The target is a META domain-containing protein from Alphaproteobacteria: MSRPLCLTALLLALPLPAPAQDFTTAAEVKPILTATKDQWVAIREYDGKDLIYFTNLLAWRCGLTQVAWGINGGAAETAMPMEPCHEGEAQPNALKMEEMLPYAEAPLGSIASLTVAVTFDDGSVETASYERKAVLMP

The starting design is a 67-residue minibinder: DEDEEEFLEFLKDMLYQNLQSVLKYKGKDDVKVTIELVDDGFEYTYSDDDPDVKKLIEHLLNVFPDD

In silico complex, binder last:
């Protein structure tokens, strides 16, 4: 029994300044997202459209592999494009929104219900479903 | 730019609601947080000494970096 695997555990704190928090793994983000499903999405009526905001999921996207959605009883089969995780930066989950905005569009009033499926980096999936009025914001 | 300001105000409201839900999950719904839209970015305050709660608050508040 000579595996020295434990060598790394004793060196955690010495040579570097305190690391920025990362939230880049399924283990870190899944308990939070499972407990806050009522905040995963918001619907905004704007400019003659229904906008579905995924901002509160994308804030944790470095621990996710996919966000998908469906409306009105449809399965969550439409992928929400995600701004790439900014690996190696101090705030890897930051949303710069330079080319990708945190919402999808649908015709105004067309969303009566919404189903969302989140796939985490460990391959597990969590789902939630919402009636329009539960997630509609002014 | 009026459309941009409305967009950022909406994001601020979503951020605030999300943060309150996360704080409730951590048993910290007595923590006071303010978020203000300033010059195309957000300015915020909060008070809590728990390092794990502080990390969560700062994670969410830094989702939208200052410009």

The binder's first helix lies across a patch formed by the target's Tyr53, Thr55, Met97 and Met137. Its second helix meets the target's Phe23 and Trp60, and its tail follows a target loop around Leu95. All structures and binding outcomes here come from computational prediction, with nothing measured in the lab.

Each step makes replacements in the template, the best design so far. Three-letter residue names refer to the target unless marked as the binder's.

## Step 1: Positions 56 and 58

Leucine 56 goes to tyrosine and glutamate 58 to glutamine. The leucine rests against Phe23, Ile32 and Trp60, while the glutamate has no lasting contact. Predicted binding is essentially unchanged, so the template stays. Tyrosine keeps Phe23 and Ile32, suggesting that another bulky side chain can serve here.

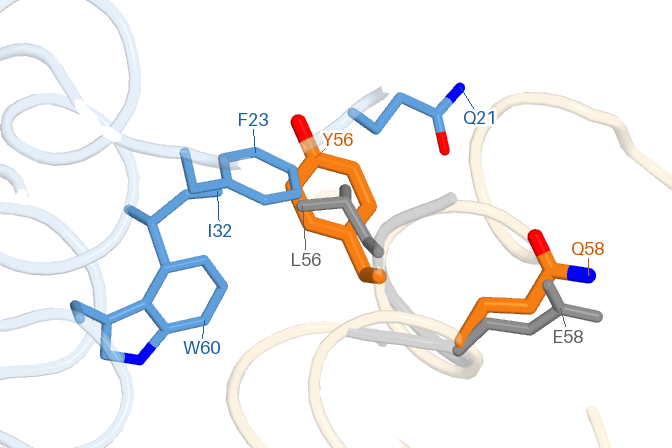
Leucine 56 to tyrosine and glutamate 58 to glutamine near Phe23, Ile32 and Trp60, with old side chains gray, new ones orange and target residues blue. Each close-up shows one of several predicted models, with close polar atoms joined by dashes; some don't hold up in repeat predictions, and the text doesn't count them.

## Step 2: Positions 21 and 60

Serine 21, which hydrogen-bonds to Asp38, changes to aspartate, and leucine 60, lying against Trp60, to arginine. The pair is predicted to impair binding severely. Both form new hydrogen bonds, but the aspartate sits close to Asp38, where like charges probably repel. Binder Met14 also loses its backbone hydrogen bond to Asn56.

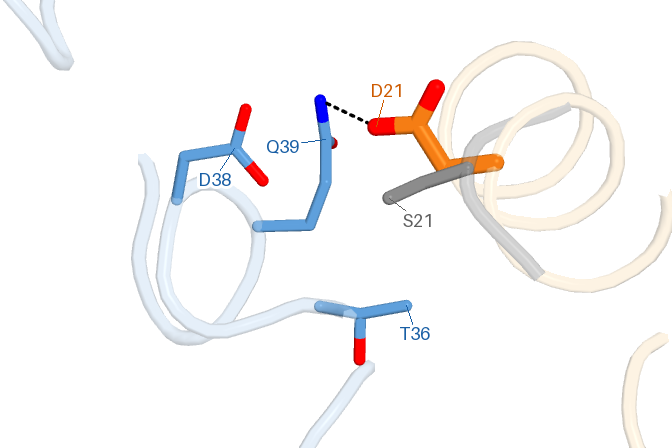
Serine 21 to aspartate, with Thr36, Asp38 and Gln39.

## Step 3: Positions 17, 18 and 62

Glutamine 17 goes to lysine, asparagine 18 to glutamine and asparagine 62 to glutamine. The first grazes Gln39 and Met137, the second touches Asn56 and the third Gln91. Binding is predicted to improve, and this becomes the template. Glutamine 18 hydrogen-bonds to Trp60 and the Asn56 backbone, lysine settles against Met137, and glutamine 62 adds Asn93 and Ala94. Longer reach may help all three.

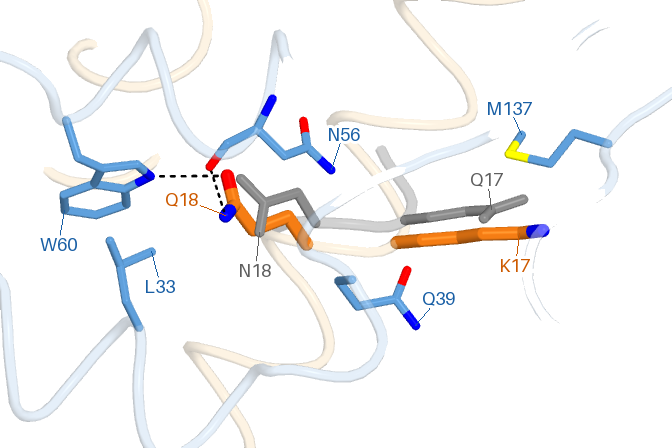
Asparagine 18 to glutamine and glutamine 17 to lysine, with Asn56, Trp60 and Met137.

## Step 4: Positions 17 and 25

Lysine 17, on Met137, changes to histidine, and tyrosine 25, on Pro31 and Ala35, to methionine. The prediction is for impaired binding. Histidine only brushes Met137, and methionine trades Pro31 for Ile32. Lysine's long, flexible chain may suit the Met137 surface better than a compact ring.

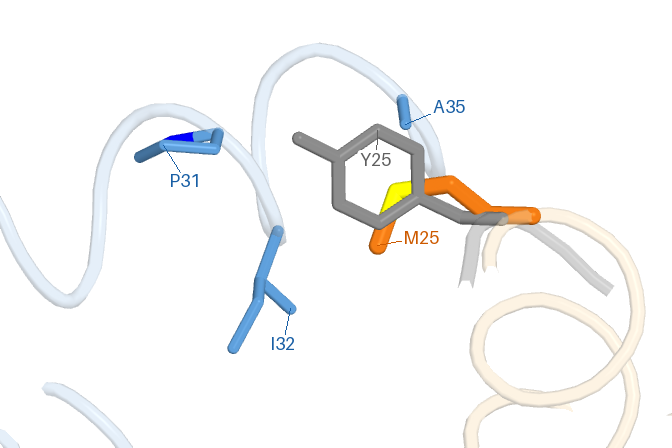
Tyrosine 25 to methionine, with Pro31, Ile32 and Ala35.

## Step 5: Positions 3 and 56

Aspartate 3 goes to asparagine and leucine 56 to alanine. In this template, the aspartate only skims Tyr46, and the leucine Phe23 and Trp60. Even so, the pair is predicted to impair binding sharply. Neither new residue holds a contact, and binder Leu11 leaves Tyr53 and Thr55. Bulk at 56 may support the wider interface, though the lost charge could also matter.

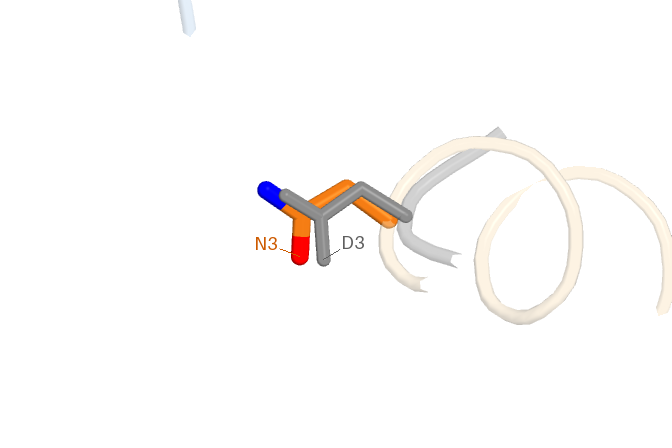
Aspartate 3 to asparagine, with the old binder overlaid on the new pose.

## Step 6: Positions 3 and 59

Aspartate 3, at the edge of Tyr46, changes to histidine, and histidine 59 to isoleucine. The original histidine touches Phe23, Trp60 and Asn93 and hydrogen-bonds to the Ala59 backbone. Predicted binding is greatly impaired. Histidine 3 meets Tyr46, while isoleucine keeps only Phe23 and Trp60. Its branched shape may fit poorly, but with other contacts both gained and lost, the cause is unclear.

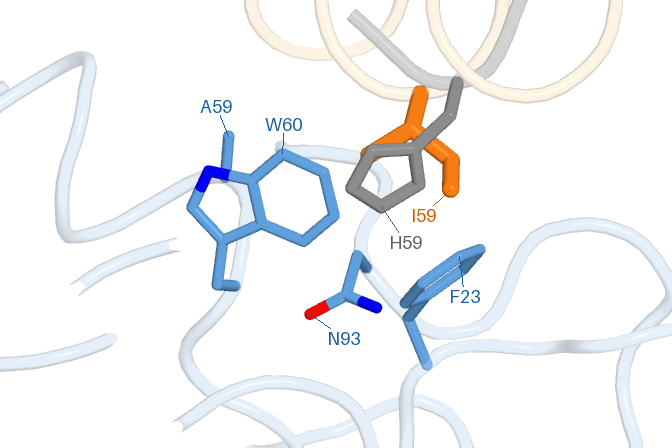
Histidine 59 to isoleucine, with Phe23, Ala59, Trp60 and Asn93.

## Step 7: Positions 17, 18 and 55

Lysine 17 goes to isoleucine, glutamine 18 to leucine and lysine 55 to serine. Lysine 17 lies on Met137, the glutamine bonds to Asn56 and Trp60, and lysine 55 hardly reaches the target. The set is predicted to impair binding heavily. Isoleucine keeps Met137, but leucine's side chain cannot form glutamine's hydrogen bonds, a likely cost.

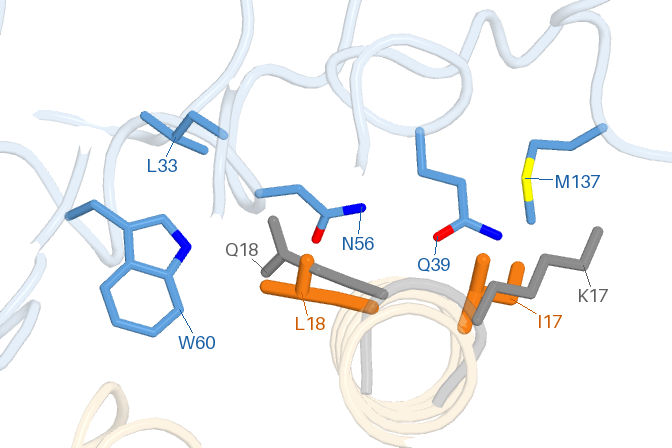
Glutamine 18 to leucine and lysine 17 to isoleucine, with Asn56, Trp60 and Met137.

## Step 8: Positions 6, 17 and 62

Glutamate 6, grazing Arg44 and Tyr46, changes to phenylalanine. So does lysine 17, on Met137, while glutamine 62, along Gln91, Asn93 and Ala94, goes to leucine. A large impairment of binding is predicted. Both rings find several partners, but the binder shifts and leucine makes no stable contact. The added bulk may displace the first helix.

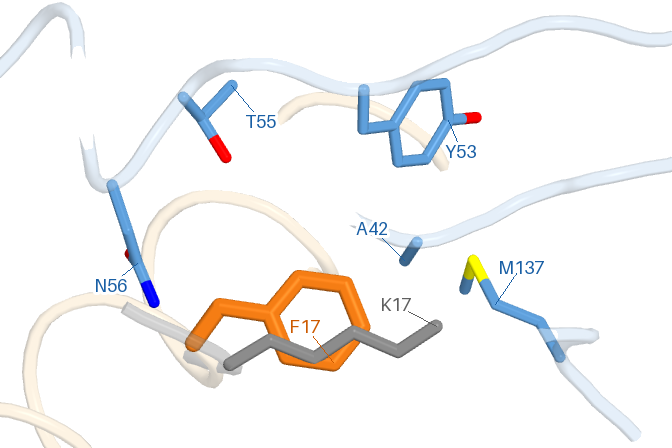
Lysine 17 to phenylalanine near Ala42, Tyr53 and Met137, with the old binder overlaid on the new pose.

## Step 9: Positions 7 and 11

Phenylalanine 7 goes to methionine and leucine 11 to isoleucine. Both touch Tyr53, and the leucine also meets Thr55. These replacements are predicted to improve binding and enter the template. Both keep their partners and reach Met97, with methionine adding Leu101. Staying hydrophobic while changing shape seems to fit this patch more snugly.

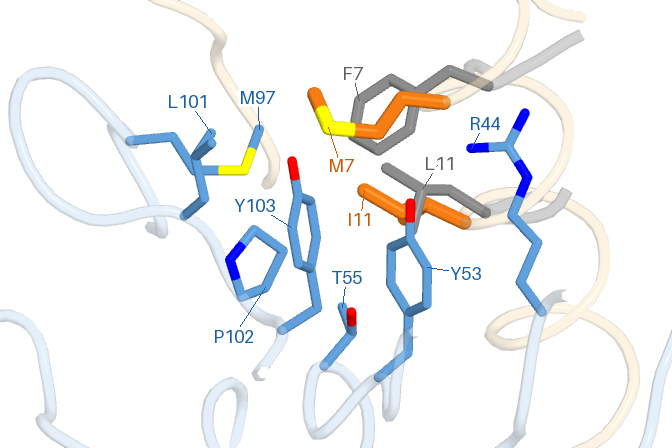
Phenylalanine 7 to methionine and leucine 11 to isoleucine, with Tyr53, Thr55, Met97 and Leu101.

## Step 10: Positions 10, 14, 18 and 62

Phenylalanine 10 changes to histidine, methionine 14 to glutamate, glutamine 18 to leucine and glutamine 62 to arginine. The first two share Ala42, Tyr53 and Met137; glutamine 18 bonds to Asn56 and Trp60, and glutamine 62 to the target loop. Binding is predicted to be badly impaired. Positions 10 and 14 both lose Tyr53, and the glutamines' hydrogen bonds vanish. Placing a charge on this largely nonpolar patch is probably costly.

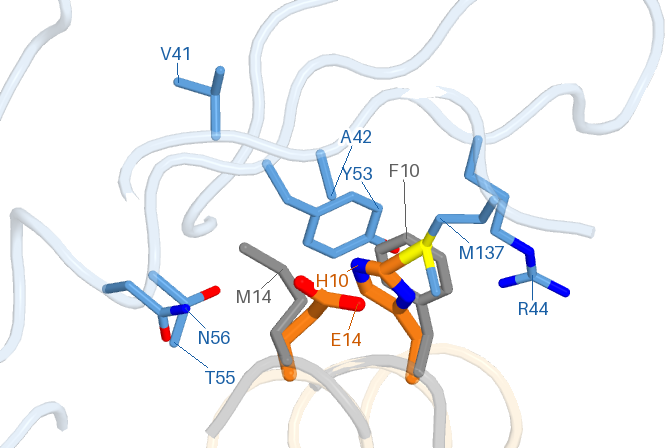
Methionine 14 to glutamate and phenylalanine 10 to histidine, with Ala42, Tyr53 and Met137.

## Step 11: Positions 14, 17 and 25

Methionine 14 goes to leucine, lysine 17 to threonine and tyrosine 25 to phenylalanine. The methionine spans Val41, Ala42, Tyr53, Thr55, Asn56 and Met137, the lysine touches Met137, and the tyrosine covers Pro31, Ile32 and Ala35. Together they are predicted to impair binding. Leucine's side chain retains only Ala42 and Tyr53, threonine misses Met137, and phenylalanine drops Ile32. Hydrophobicity at 14 may be insufficient without methionine's reach.

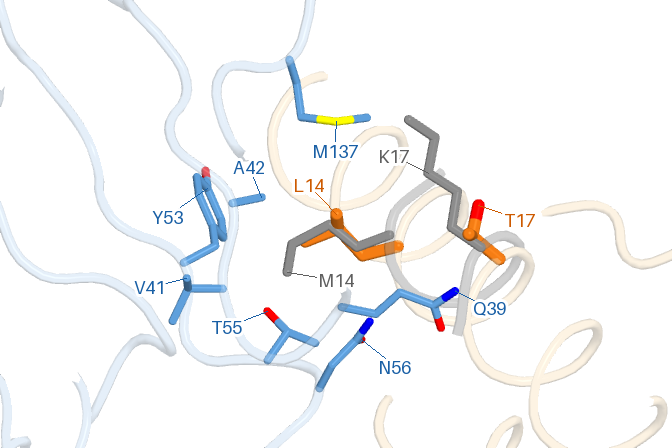
Methionine 14 to leucine and lysine 17 to threonine, with Ala42, Tyr53 and Met137.

## Step 12: Positions 18, 25, 55 and 59

Glutamine 18 changes to arginine, tyrosine 25 to threonine, lysine 55 to leucine and histidine 59 to arginine. The glutamine and histidine flank Trp60, the tyrosine covers Pro31, Ile32 and Ala35, and the lysine touches Gln21. Predicted binding is drastically impaired. The binder cannot be placed reliably, so contacts offer no explanation.

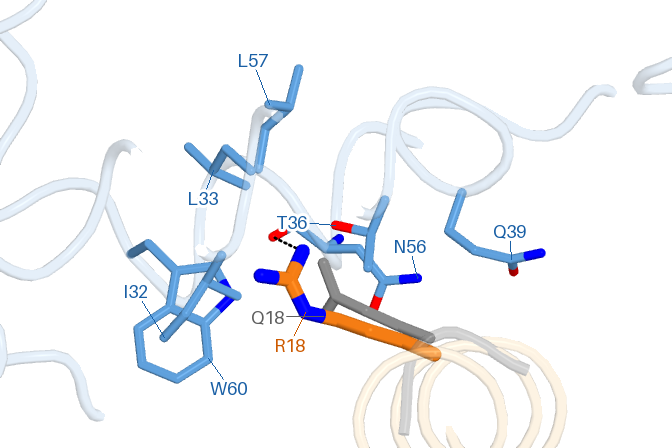
Glutamine 18 to arginine, with Thr36, Asn56 and Trp60.

## Step 13: Positions 25, 63, 64 and 65

Tyrosine 25, over Pro31, Ile32 and Ala35, goes to leucine, and valine 63, on Met97, to aspartate. Phenylalanine 64, which touches Gln91 and Ala94 and pairs backbones with Leu95, goes to leucine, and the lightly engaged proline 65 to glutamate. This is predicted to impair binding. Leucine 25 keeps only Ala35, aspartate leaves Met97, and leucine 64 touches Leu95 without the backbone bond. The more acidic tail may sit less securely.

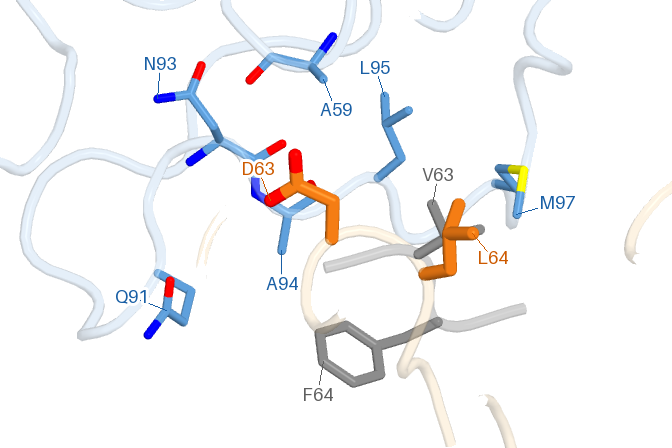
Phenylalanine 64 to leucine and valine 63 to aspartate, with Ala94, Leu95 and Met97.

## Step 14: Positions 11, 25, 62 and 63

Isoleucine 11 changes to tryptophan, tyrosine 25 to valine, glutamine 62 to tyrosine and valine 63 to tyrosine. The isoleucine sits on Tyr53, Thr55 and Met97, tyrosine 25 around Ile32, and the others along the target loop. The predicted impairment of binding is large. Tyrosine 63 makes new hydrogen bonds, but the binder moves, tryptophan swaps Met97 for Met137, and binder Glu6 loses Arg44 and Tyr46. The big rings may be too much to accommodate.

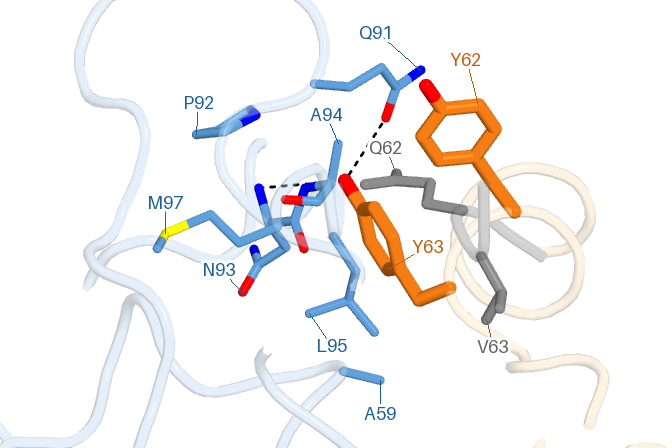
Valine 63 and glutamine 62 each to tyrosine, with Ala59, Asn93 and Ala94.

## Step 15: Positions 7, 11, 14 and 62

Methionine 7 goes to isoleucine, isoleucine 11 to phenylalanine, methionine 14 to threonine and glutamine 62 to leucine. The first three surround Tyr53, while the glutamine bonds to Ala94 and Leu95. They are predicted to impair binding greatly. The binder shifts again, with isoleucine 7 on Arg44, phenylalanine reaching Met137 and threonine scarcely touching the target. Shortening both methionines while enlarging position 11 probably spoils the fit.

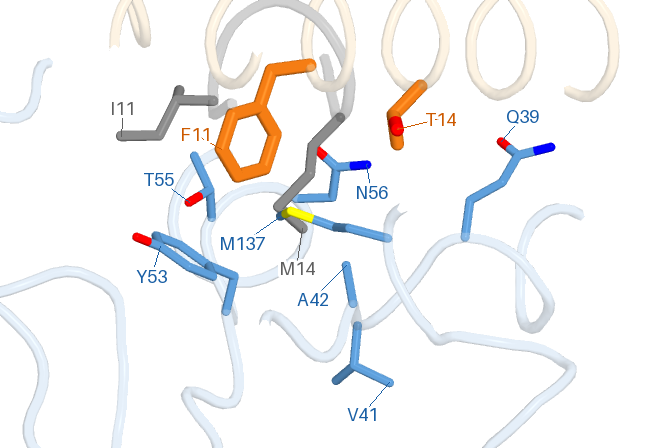
Methionine 14 to threonine and isoleucine 11 to phenylalanine, with Tyr53, Thr55 and Met137.

## Step 16: Positions 7, 11, 17 and 55

Methionine 7 changes to tyrosine, isoleucine 11 to phenylalanine, lysine 17 to phenylalanine and lysine 55 to methionine. The first two share Tyr53 and Met97, and the lysines touch Met137 and Gln21, respectively. Predicted binding suffers a steep impairment. Positions 17 and 55 keep their partners, but neither 7 nor 11 holds Tyr53. Two neighboring rings may crowd this patch.

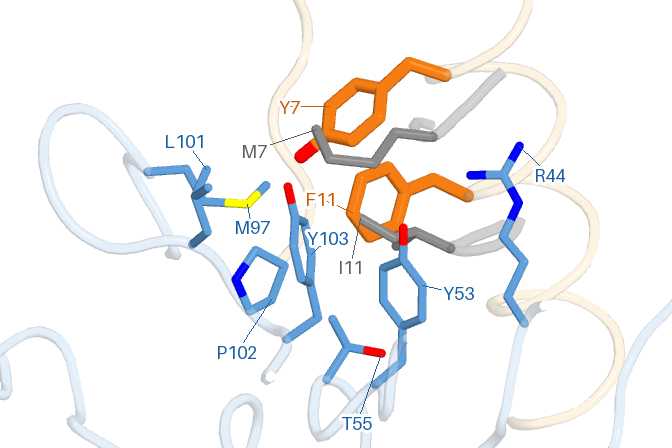
Isoleucine 11 to phenylalanine and methionine 7 to tyrosine, with Tyr53, Met97 and Pro102.

## Step 17: Positions 22, 59, 62 and 64

Valine 22, on Ile32, goes to leucine, and histidine 59, against Phe23, Trp60 and Asn93, to serine. Along the target loop, glutamine 62 goes to serine and phenylalanine 64 to lysine. The combination is predicted to improve binding and becomes the template. Leucine adds Thr36, serine 59 keeps both aromatic partners, serine 62 retains only Gln91, and lysine preserves the Leu95 backbone bond. Several hydrogen bonds disappear, but binder Met7, Ile11 and Leu15 gain contacts, so better seating of the first helix may compensate.

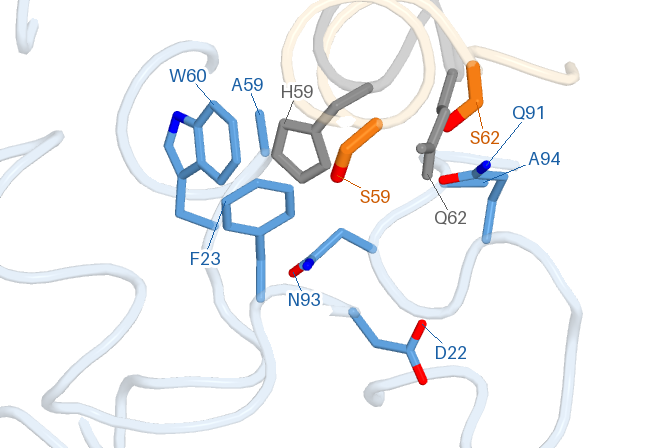
Histidine 59 and glutamine 62 each to serine, with Phe23, Trp60 and Gln91.

## What this target wants

The best design combines steps 3, 9 and 17, and is predicted, in a confidently modelled complex, to bind far better than the start: DEDEEEMLEFIKDMLYKQLQSLLKYKGKDDVKVTIELVDDGFEYTYSDDDPDVKKLIESLLSVKPDD

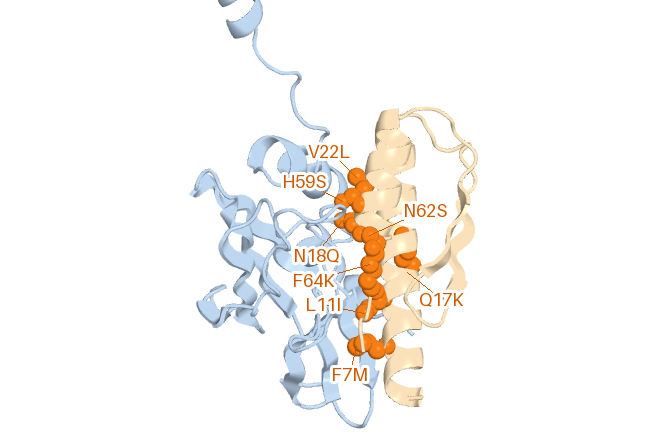
The final complex, with the target pale blue, the binder pale orange and side chains that differ from the start as orange spheres.

Because replacements came in groups, preferences at single positions are inferences. The predictions favor a close hydrophobic fit around Tyr53, with methionine at 7 and 14, phenylalanine at 10 and isoleucine at 11. Polar residues border it: acids at 3 and 6 for Tyr46 and Arg44, lysine at 17 along Met137, and glutamine at 18 bonding to Thr36, Asn56 and Trp60.

Farther along, they favor leucine at 22, tyrosine at 25, a bulky side chain at 56 and leucine at 60. Serine suffices at 59 and 62, alongside a tail whose backbone pairs with Leu95. They disfavor an acid facing Asp38, large rings at 11, charged or shorter side chains at 14, and leucine at 18.